# Refining a minibinder against a universal stress protein

The target is a universal stress protein family member from unclassified Halobacteriales.

Target sequence: MRVIVGVNGSESAMAALDAAVERARTADDDLTVAVYGGPNPVDVVETQVRDRLSTLEIDVSVERLEGHPGGLLVERAEQGEFDRIVLAGGTRSPLGKIQFDSTVEFVLMNAQTAVTLIR

Starting binder sequence: NSEELEEFVESGEANVLDVEDEELSEAFLKVIEKVPGVYYVREGDRLRIAALRETFKEFIREIKEFLSQ

This is the structural model for those sequences.
């Protein structure tokens, strides 16, 4: 499959990246990592991702989304004929509730491409 | 149920969502009961969901409301 994983540098996003990489090895997926800013600037997120991928010994494409990340991710998945978008399945707020970030919400509301949420 | 889901997915008109988390799957299952037209198959702690686009959007809105409470 052609898989694109969106990563904003959160712990849950890095876990989703790890899972997407392991699946790509097992299923021989063509994996692309799309990085975008969130709590951390996109430059920091890209560095985290590239460092993580080097330790995992996998050759994958890394793309930086500069602009509205939900819209760019949806558009990139469609134009690149990706089979699946992978995103983190939410984080707990300080009050203990599961929350999706606005990028995840946008992708869920707008993508025709299949989405996988991983925690 | 699995056979119906796969035929629906192959039609090309469905939005597909896979959930690979037990806690999130349990929450999503509760909301599925409230939204007609959502199809699902559960395999262990994984959940596959499919619905037509407008139903899928309604489902996501209901999920957001459920989690905010």
């Amino acid at each position: 499959m052609r898989v694109i994983v969106g990563v904003n540098g959160s712990e849950s996003a890095m876990a989703a990246l790890d899972a997407a990489v392991e699946r790509a090895r097992t299923a021989d997926d063509d994996l692309t990592v799309a990085v975008y800013g969130g709590p951390n600037p996109v430059d920091v997120v890209e560095t985290q991702v590239r460092d993580r991928l080097s330790t995992l010994e996998i050759d994958v494409s890394v793309e930086r989304l500069e602009g509205h990340p939900g819209g760019l991710l949806v558009e990139r998945a469609e134009q690149g004929e990706f089979d699946r978008i992978v995103l983190a399945g939410g984080t707990r707020s300080p009050l203990g509730k599961i929350q999706f970030d606005s990028t995840v919400e946008f992708v869920l509301m707008n993508a025709q491409t299949a989405v996988t949420l991983i925690r | 149920n699995s056979e119906e889901l796969e035929e629906f997915v192959e039609s090309g008109e469905a939005n597909v969502l896979d959930v690979e988390d037990e806690e999130l799957s349990e929450a999503f299952l509760k909301v599925i009961e409230k939204v007609p037209g959502v199809y699902y198959v559960r395999e262990g702690d994984r959940l596959r969901i499919a619905a037509l686009r407008e139903t899928f959007k309604e489902f996501i809105r209901e999920i957001k409301e459920f989690l905010s409470q």

All structures and binding outcomes here are computational predictions, not measurements.

## Design 1

With Glu20→Arg and Ile60→Thr in the binder, predicted affinity is lower than for the starting design. Glu20, on the binder's first strand, forms a salt bridge with target Arg23; arginine loses it and brings a like charge. Thr60, in the third helix, still meets target Leu108 and Met109, but with less hydrophobic surface. Either substitution could be responsible.

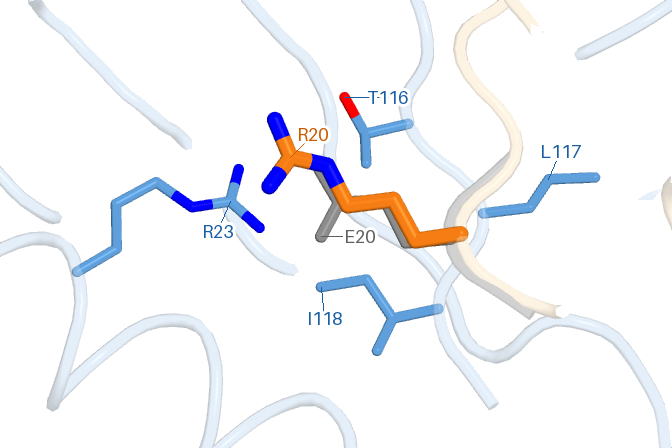
Glu20→Arg near target Arg23, Thr116, Leu117 and Ile118, with the old side chain gray, the new one orange and target residues blue. Only one of the repeated predictions is pictured each time, with dashes for its possible hydrogen bonds; only those that persist from model to model count as bonds in the text.

## Design 2

Glu20→Gln and Ser68→Glu leave predicted affinity about the same. Gln20 gives up the salt bridge but adds contact with target Ile118. Glu68, ending the third helix, makes a backbone hydrogen bond to target Lys97 while sitting near the like-charged Glu105. Gains and losses may cancel.

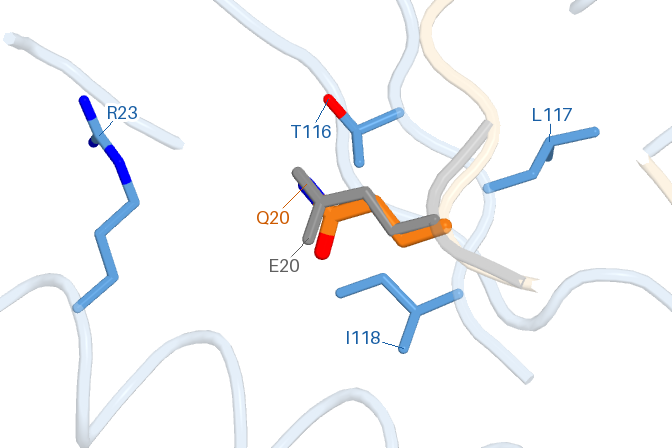
Glu20→Gln beside target Arg23, Thr116 and Ile118.

## Design 3

Combining Ile60→Thr with Leu67→Trp decreases predicted affinity. Thr60 keeps the same neighbors. In the same helix, Leu67 rests against target Phe100, and the larger tryptophan reaches Ile98 as well. With no contact lost, the cause is unclear, though Thr60 has now appeared in both setbacks.

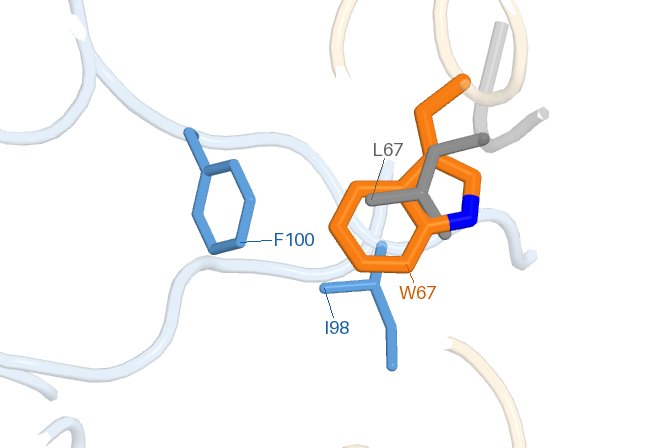
Leu67→Trp with target Ile98 and Phe100.

## Design 4

Predicted affinity is lower with Asp18→Met and Leu67→Val. Asp18 pairs its backbone with target Val115 and Leu117, joining the binder's strand to the target's, while its side chain forms a salt bridge with Arg84. Methionine keeps the pairing but loses the bridge, a possible cost. Val67 touches target Ile98 and Phe100.

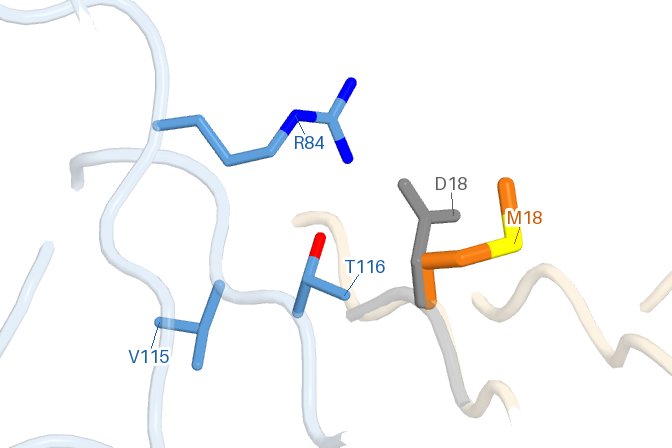
Asp18→Met near target Arg84, Val115 and Thr116.

## Design 5

With Ala27→Ile and Phe59→Leu, predicted affinity increases. Ile27, in the second helix, grazes target Ile98, whereas alanine made no lasting contact. Position 59, in the third helix, has no consistent target partner before or after. These contacts explain little; the substitutions may instead adjust how the helices sit. Both carry forward into the best design so far.

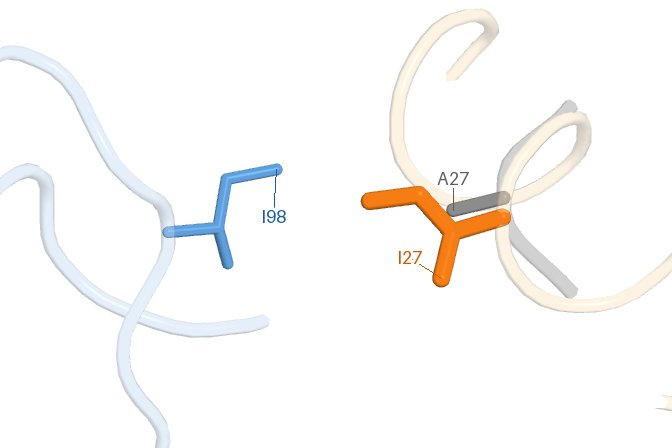
Ala27→Ile beside target Ile98.

## Design 6

Asp18→Ser and Leu67→Lys lower predicted affinity relative to Design 5. Serine loses the bridge to target Arg84. Lys67 leaves target Ile98 and Phe100 for Lys97, and the binder's Leu24 and Phe28 also lose touch with Phe100. Uncovering this hydrophobic patch probably outweighs a new salt bridge between binder Glu65 and target Lys97.

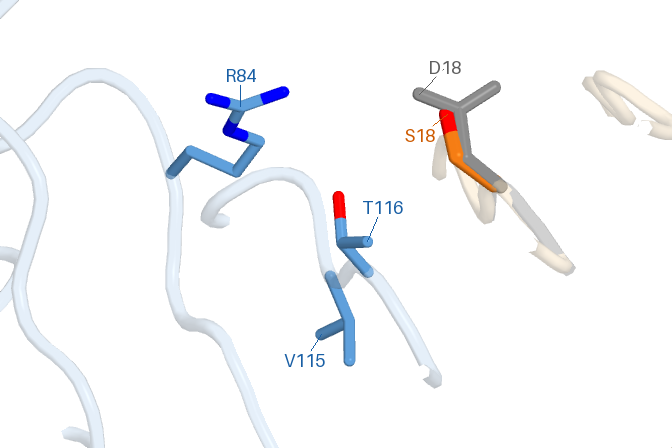
Asp18→Ser near target Arg84, Val115 and Thr116.

## Design 7

Predicted affinity is essentially unchanged by Asp18→Asn and Arg61→Leu. Asparagine, shaped like aspartate but neutral, trades the bridge to target Arg84 for a hydrogen bond to Thr116. Leu61, in the third helix, settles against target Met109, which arginine only brushed. The salt bridge thus seems replaceable when other contacts compensate.

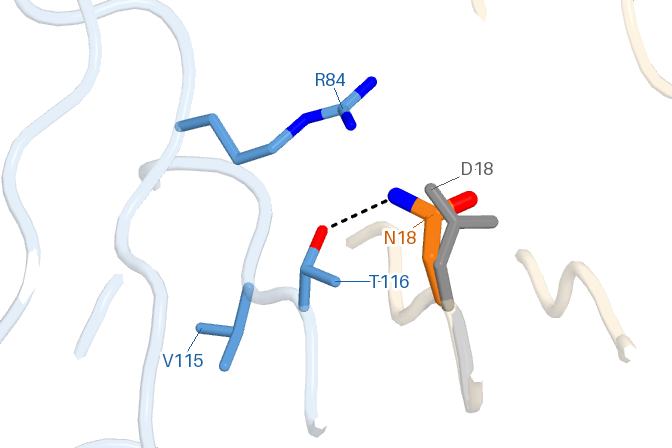
Asp18→Asn with target Arg84, Val115 and Thr116.

## Design 8

Lys64→Arg together with Ser68→Thr gives similar predicted affinity. In the third helix, Lys64 forms a salt bridge with target Glu105; arginine stays alongside without the bridge. Thr68 loses a faint contact with target Lys97. Neither interaction appears essential.

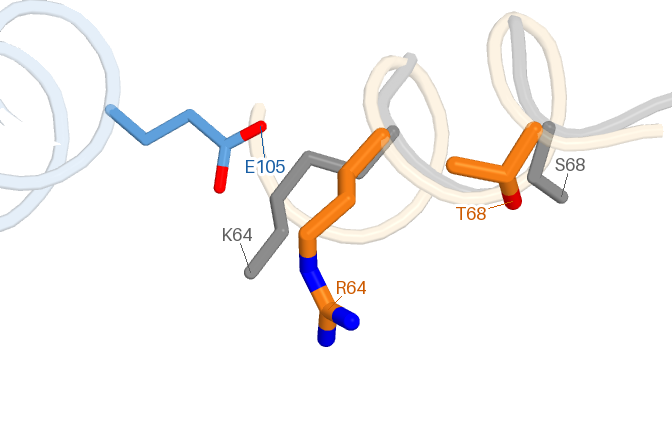
Lys64→Arg and Ser68→Thr, shown with target Glu105.

## Design 9

Predicted affinity decreases with Glu20→Ala and Lys64→Asp. Alanine retains contact with target Ile118 but no longer reaches Arg23 or Thr116. Asp64 puts a negative charge next to target Glu105. Since other designs tolerate losing either salt bridge, repulsion and reduced packing are the likelier causes.

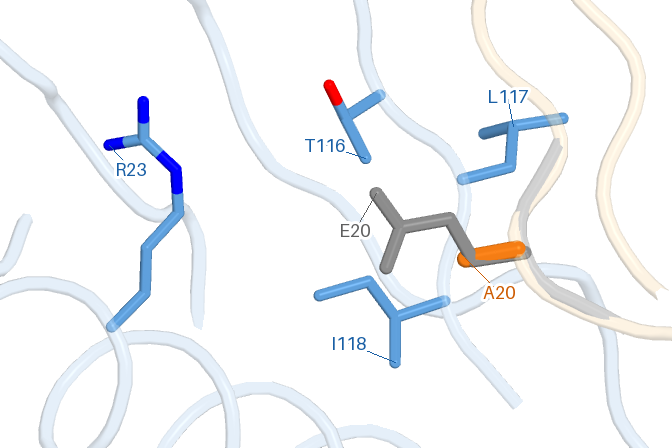
Glu20→Ala near target Arg23, Thr116 and Ile118.

## Design 10

With Val19→Tyr and Glu20→Trp, predicted affinity is far lower. On the first strand, Val19 only skims target Leu117, while tyrosine presses against it and hydrogen-bonds to the Gly89 backbone. Binder Leu24 loses both of those partners, suggesting that Tyr19 crowds it out. Trp20 lies against target Arg23 but loses the salt bridge and the contacts with Thr116 and Ile118.

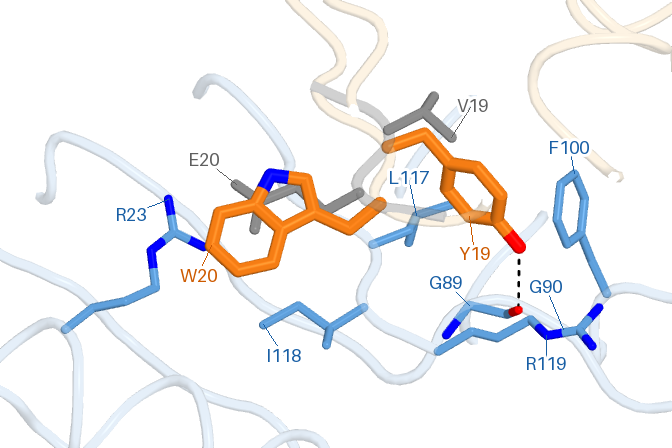
Val19→Tyr and Glu20→Trp among target Arg23, Gly89, Leu117 and Ile118.

## Design 11

The pair Arg53→Pro and Leu67→Gln decreases predicted affinity. Arg53, in the third helix, hydrogen-bonds to the backbone of target Met109 and touches Asn110; proline does neither and may disturb the helix. Gln67 gains a hydrogen bond to the backbone of target Ile98 but leaves Phe100. Both losses may contribute.

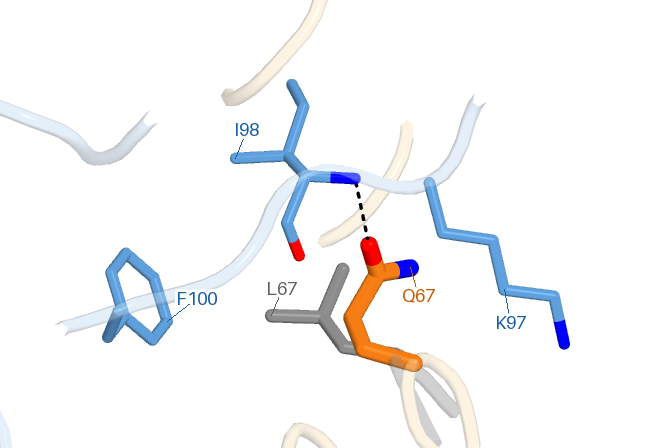
Leu67→Gln with target Lys97, Ile98 and Phe100.

## Design 12

Ile60→Gly and Leu67→Ser leave predicted affinity roughly level. Glycine hardly reaches target Leu108 and Met109, and serine exchanges hydrophobic contacts for a hydrogen bond to the Phe100 backbone. Meanwhile, binder Ile27 meets target Ile98 and Phe100, and binder Phe28 meets Leu108. The second helix may be compensating, so large side chains at 60 and 67 are not strictly required.

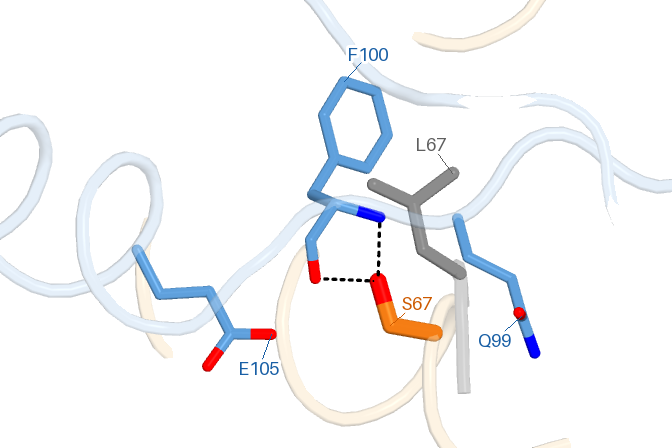
Leu67→Ser near target Gln99, Phe100 and Glu105, with the old binder superimposed on the new pose.

## Design 13

Predicted affinity is lower for Asp18→Phe with Arg53→Tyr. Phe18 lies against target Arg84 and Thr116 but cannot form a salt bridge. Tyr53 only brushes target Met109, losing arginine's hydrogen bond and its contact with Asn110. The rings apparently do not make up for these polar interactions.

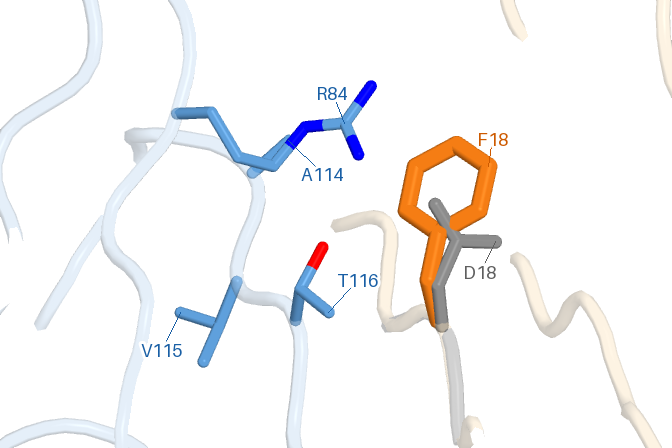
Asp18→Phe beside target Arg84, Val115 and Thr116.

## Design 14

Leu17→Lys and Asp21→Ala decrease predicted affinity sharply. Leu17, on the first strand, nestles among target Leu108, Val115 and Leu117. Lysine hydrogen-bonds to the Leu108 and Ala111 backbones but loses Leu117, and placing its charge among hydrophobic residues is probably costly. In the loop after the strand, Ala21 loses aspartate's salt bridge to target Arg119, and binder Glu23 loses its bridge there too.

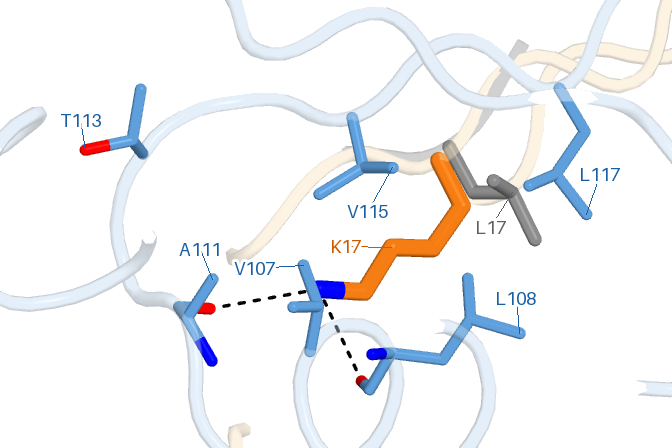
Leu17→Lys among target Leu108, Ala111, Val115 and Leu117.

## Design 15

With Asp18→Glu and Arg53→Tyr, predicted affinity decreases. Glutamate keeps the bridge to target Arg84, adds another to Arg23 and hydrogen-bonds to Thr116. Tyr53 again loses arginine's hold on target Met109 and Asn110. That makes position 53 the likelier cause, although neither substitution is tested alone.

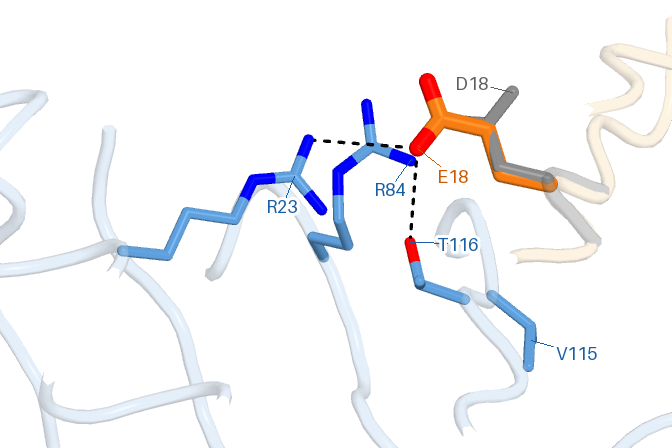
Asp18→Glu with target Arg23, Arg84 and Thr116.

## Design 16

Predicted affinity is much lower with Leu17→Tyr and Glu20→Ile. Like lysine, Tyr17 hydrogen-bonds to the backbone of target Leu108 and loses Leu117, suggesting that this pocket suits a compact, nonpolar side chain. Ile20 gains a backbone hydrogen bond with target Arg119 but loses Arg23 and Ile118.

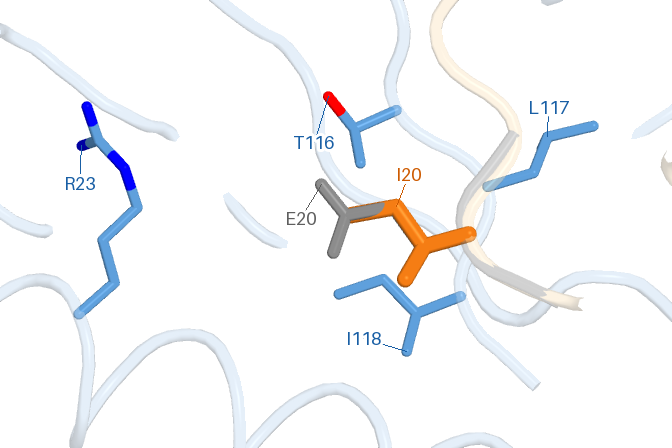
Glu20→Ile near target Arg23, Thr116 and Ile118.

## Design 17

Val9→Ile and Ile63→Leu make little difference to predicted affinity. Position 9, in the first helix, has no lasting target contact with either residue. Leu63, in the third helix, rests against target Phe100 as isoleucine did. Both substitutions preserve hydrophobic character, which may explain the tolerance.

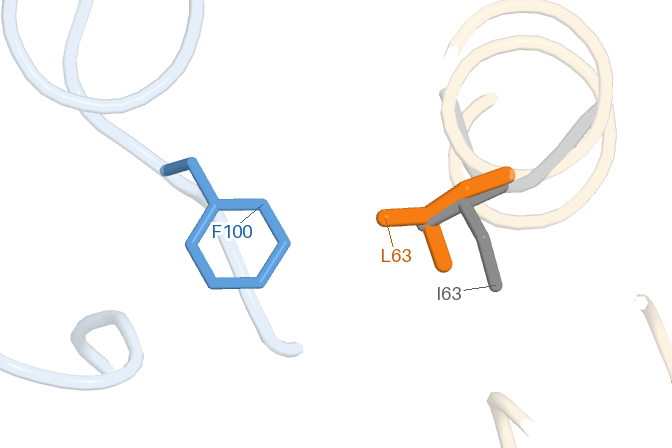
Ile63→Leu beside target Phe100.

## Design 18

With Glu20→Tyr and Lys64→Met, predicted affinity is higher than for Design 5. Tyr20 lies against target Arg23 while keeping Thr116 and Ile118, a combination that tryptophan and isoleucine missed. Binder Asp45 now supplies a salt bridge to Arg23. Met64 loses the bridge to target Glu105 but stays against it and also reaches Met109. Broader packing may explain the gain, though the two contributions cannot be separated. Both substitutions are kept.

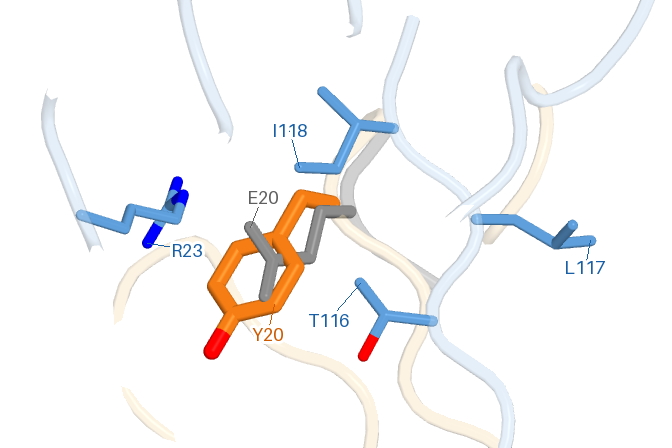
Glu20→Tyr with target Arg23, Thr116, Leu117 and Ile118.

## The final design

Design 18 is the best overall, carrying Glu20→Tyr, Ala27→Ile, Phe59→Leu and Lys64→Met. Its modelled interface is confident, and its predicted affinity is far higher than the starting design's.

Final binder sequence: NSEELEEFVESGEANVLDVYDEELSEIFLKVIEKVPGVYYVREGDRLRIAALRETFKELIREIMEFLSQ

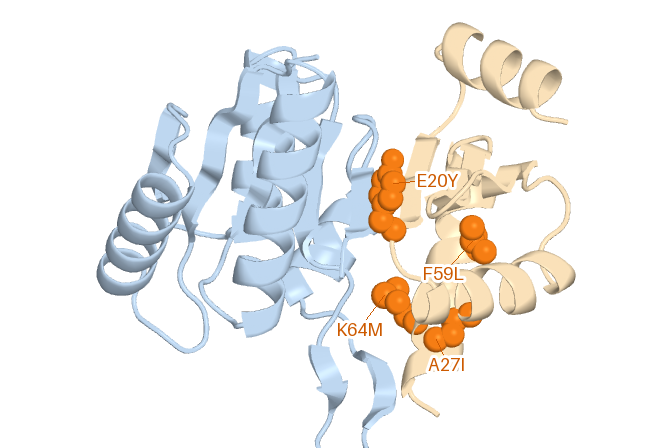
The final complex, with the target pale blue, the binder pale orange and side chains that differ from the start as orange spheres.

## What this target wants from a binder

The predictions favor a strand that pairs with target Val115 and Leu117 through the backbones of binder residues 16, 18 and 20. Along it, they favor leucine at 17, a small residue at 19, and aspartate or asparagine at 18. Tyrosine at 20 suits the surface of target Arg23, Thr116 and Ile118. Acidic residues at binder positions 21, 23 and 45 complement target Arg119, Arg92 and Arg23, respectively.

On the helices, the predictions favor hydrophobic cover: binder Leu24, Ile63 and Leu67 around target Ile98 and Phe100, and binder Ile60 and Met64 around Leu108 and Met109. Ile27 and Leu59 are worth keeping together, as is Arg53, although its contacts are not listed among those of the final interface.

Because substitutions come in pairs, individual warnings remain inferences. The predictions argue most strongly against lysine or tyrosine at 17 and bulky rings at both 19 and 20. They also discourage threonine at 60, a negative charge at 64, proline or tyrosine at 53, and uncovering target Phe100 without compensation.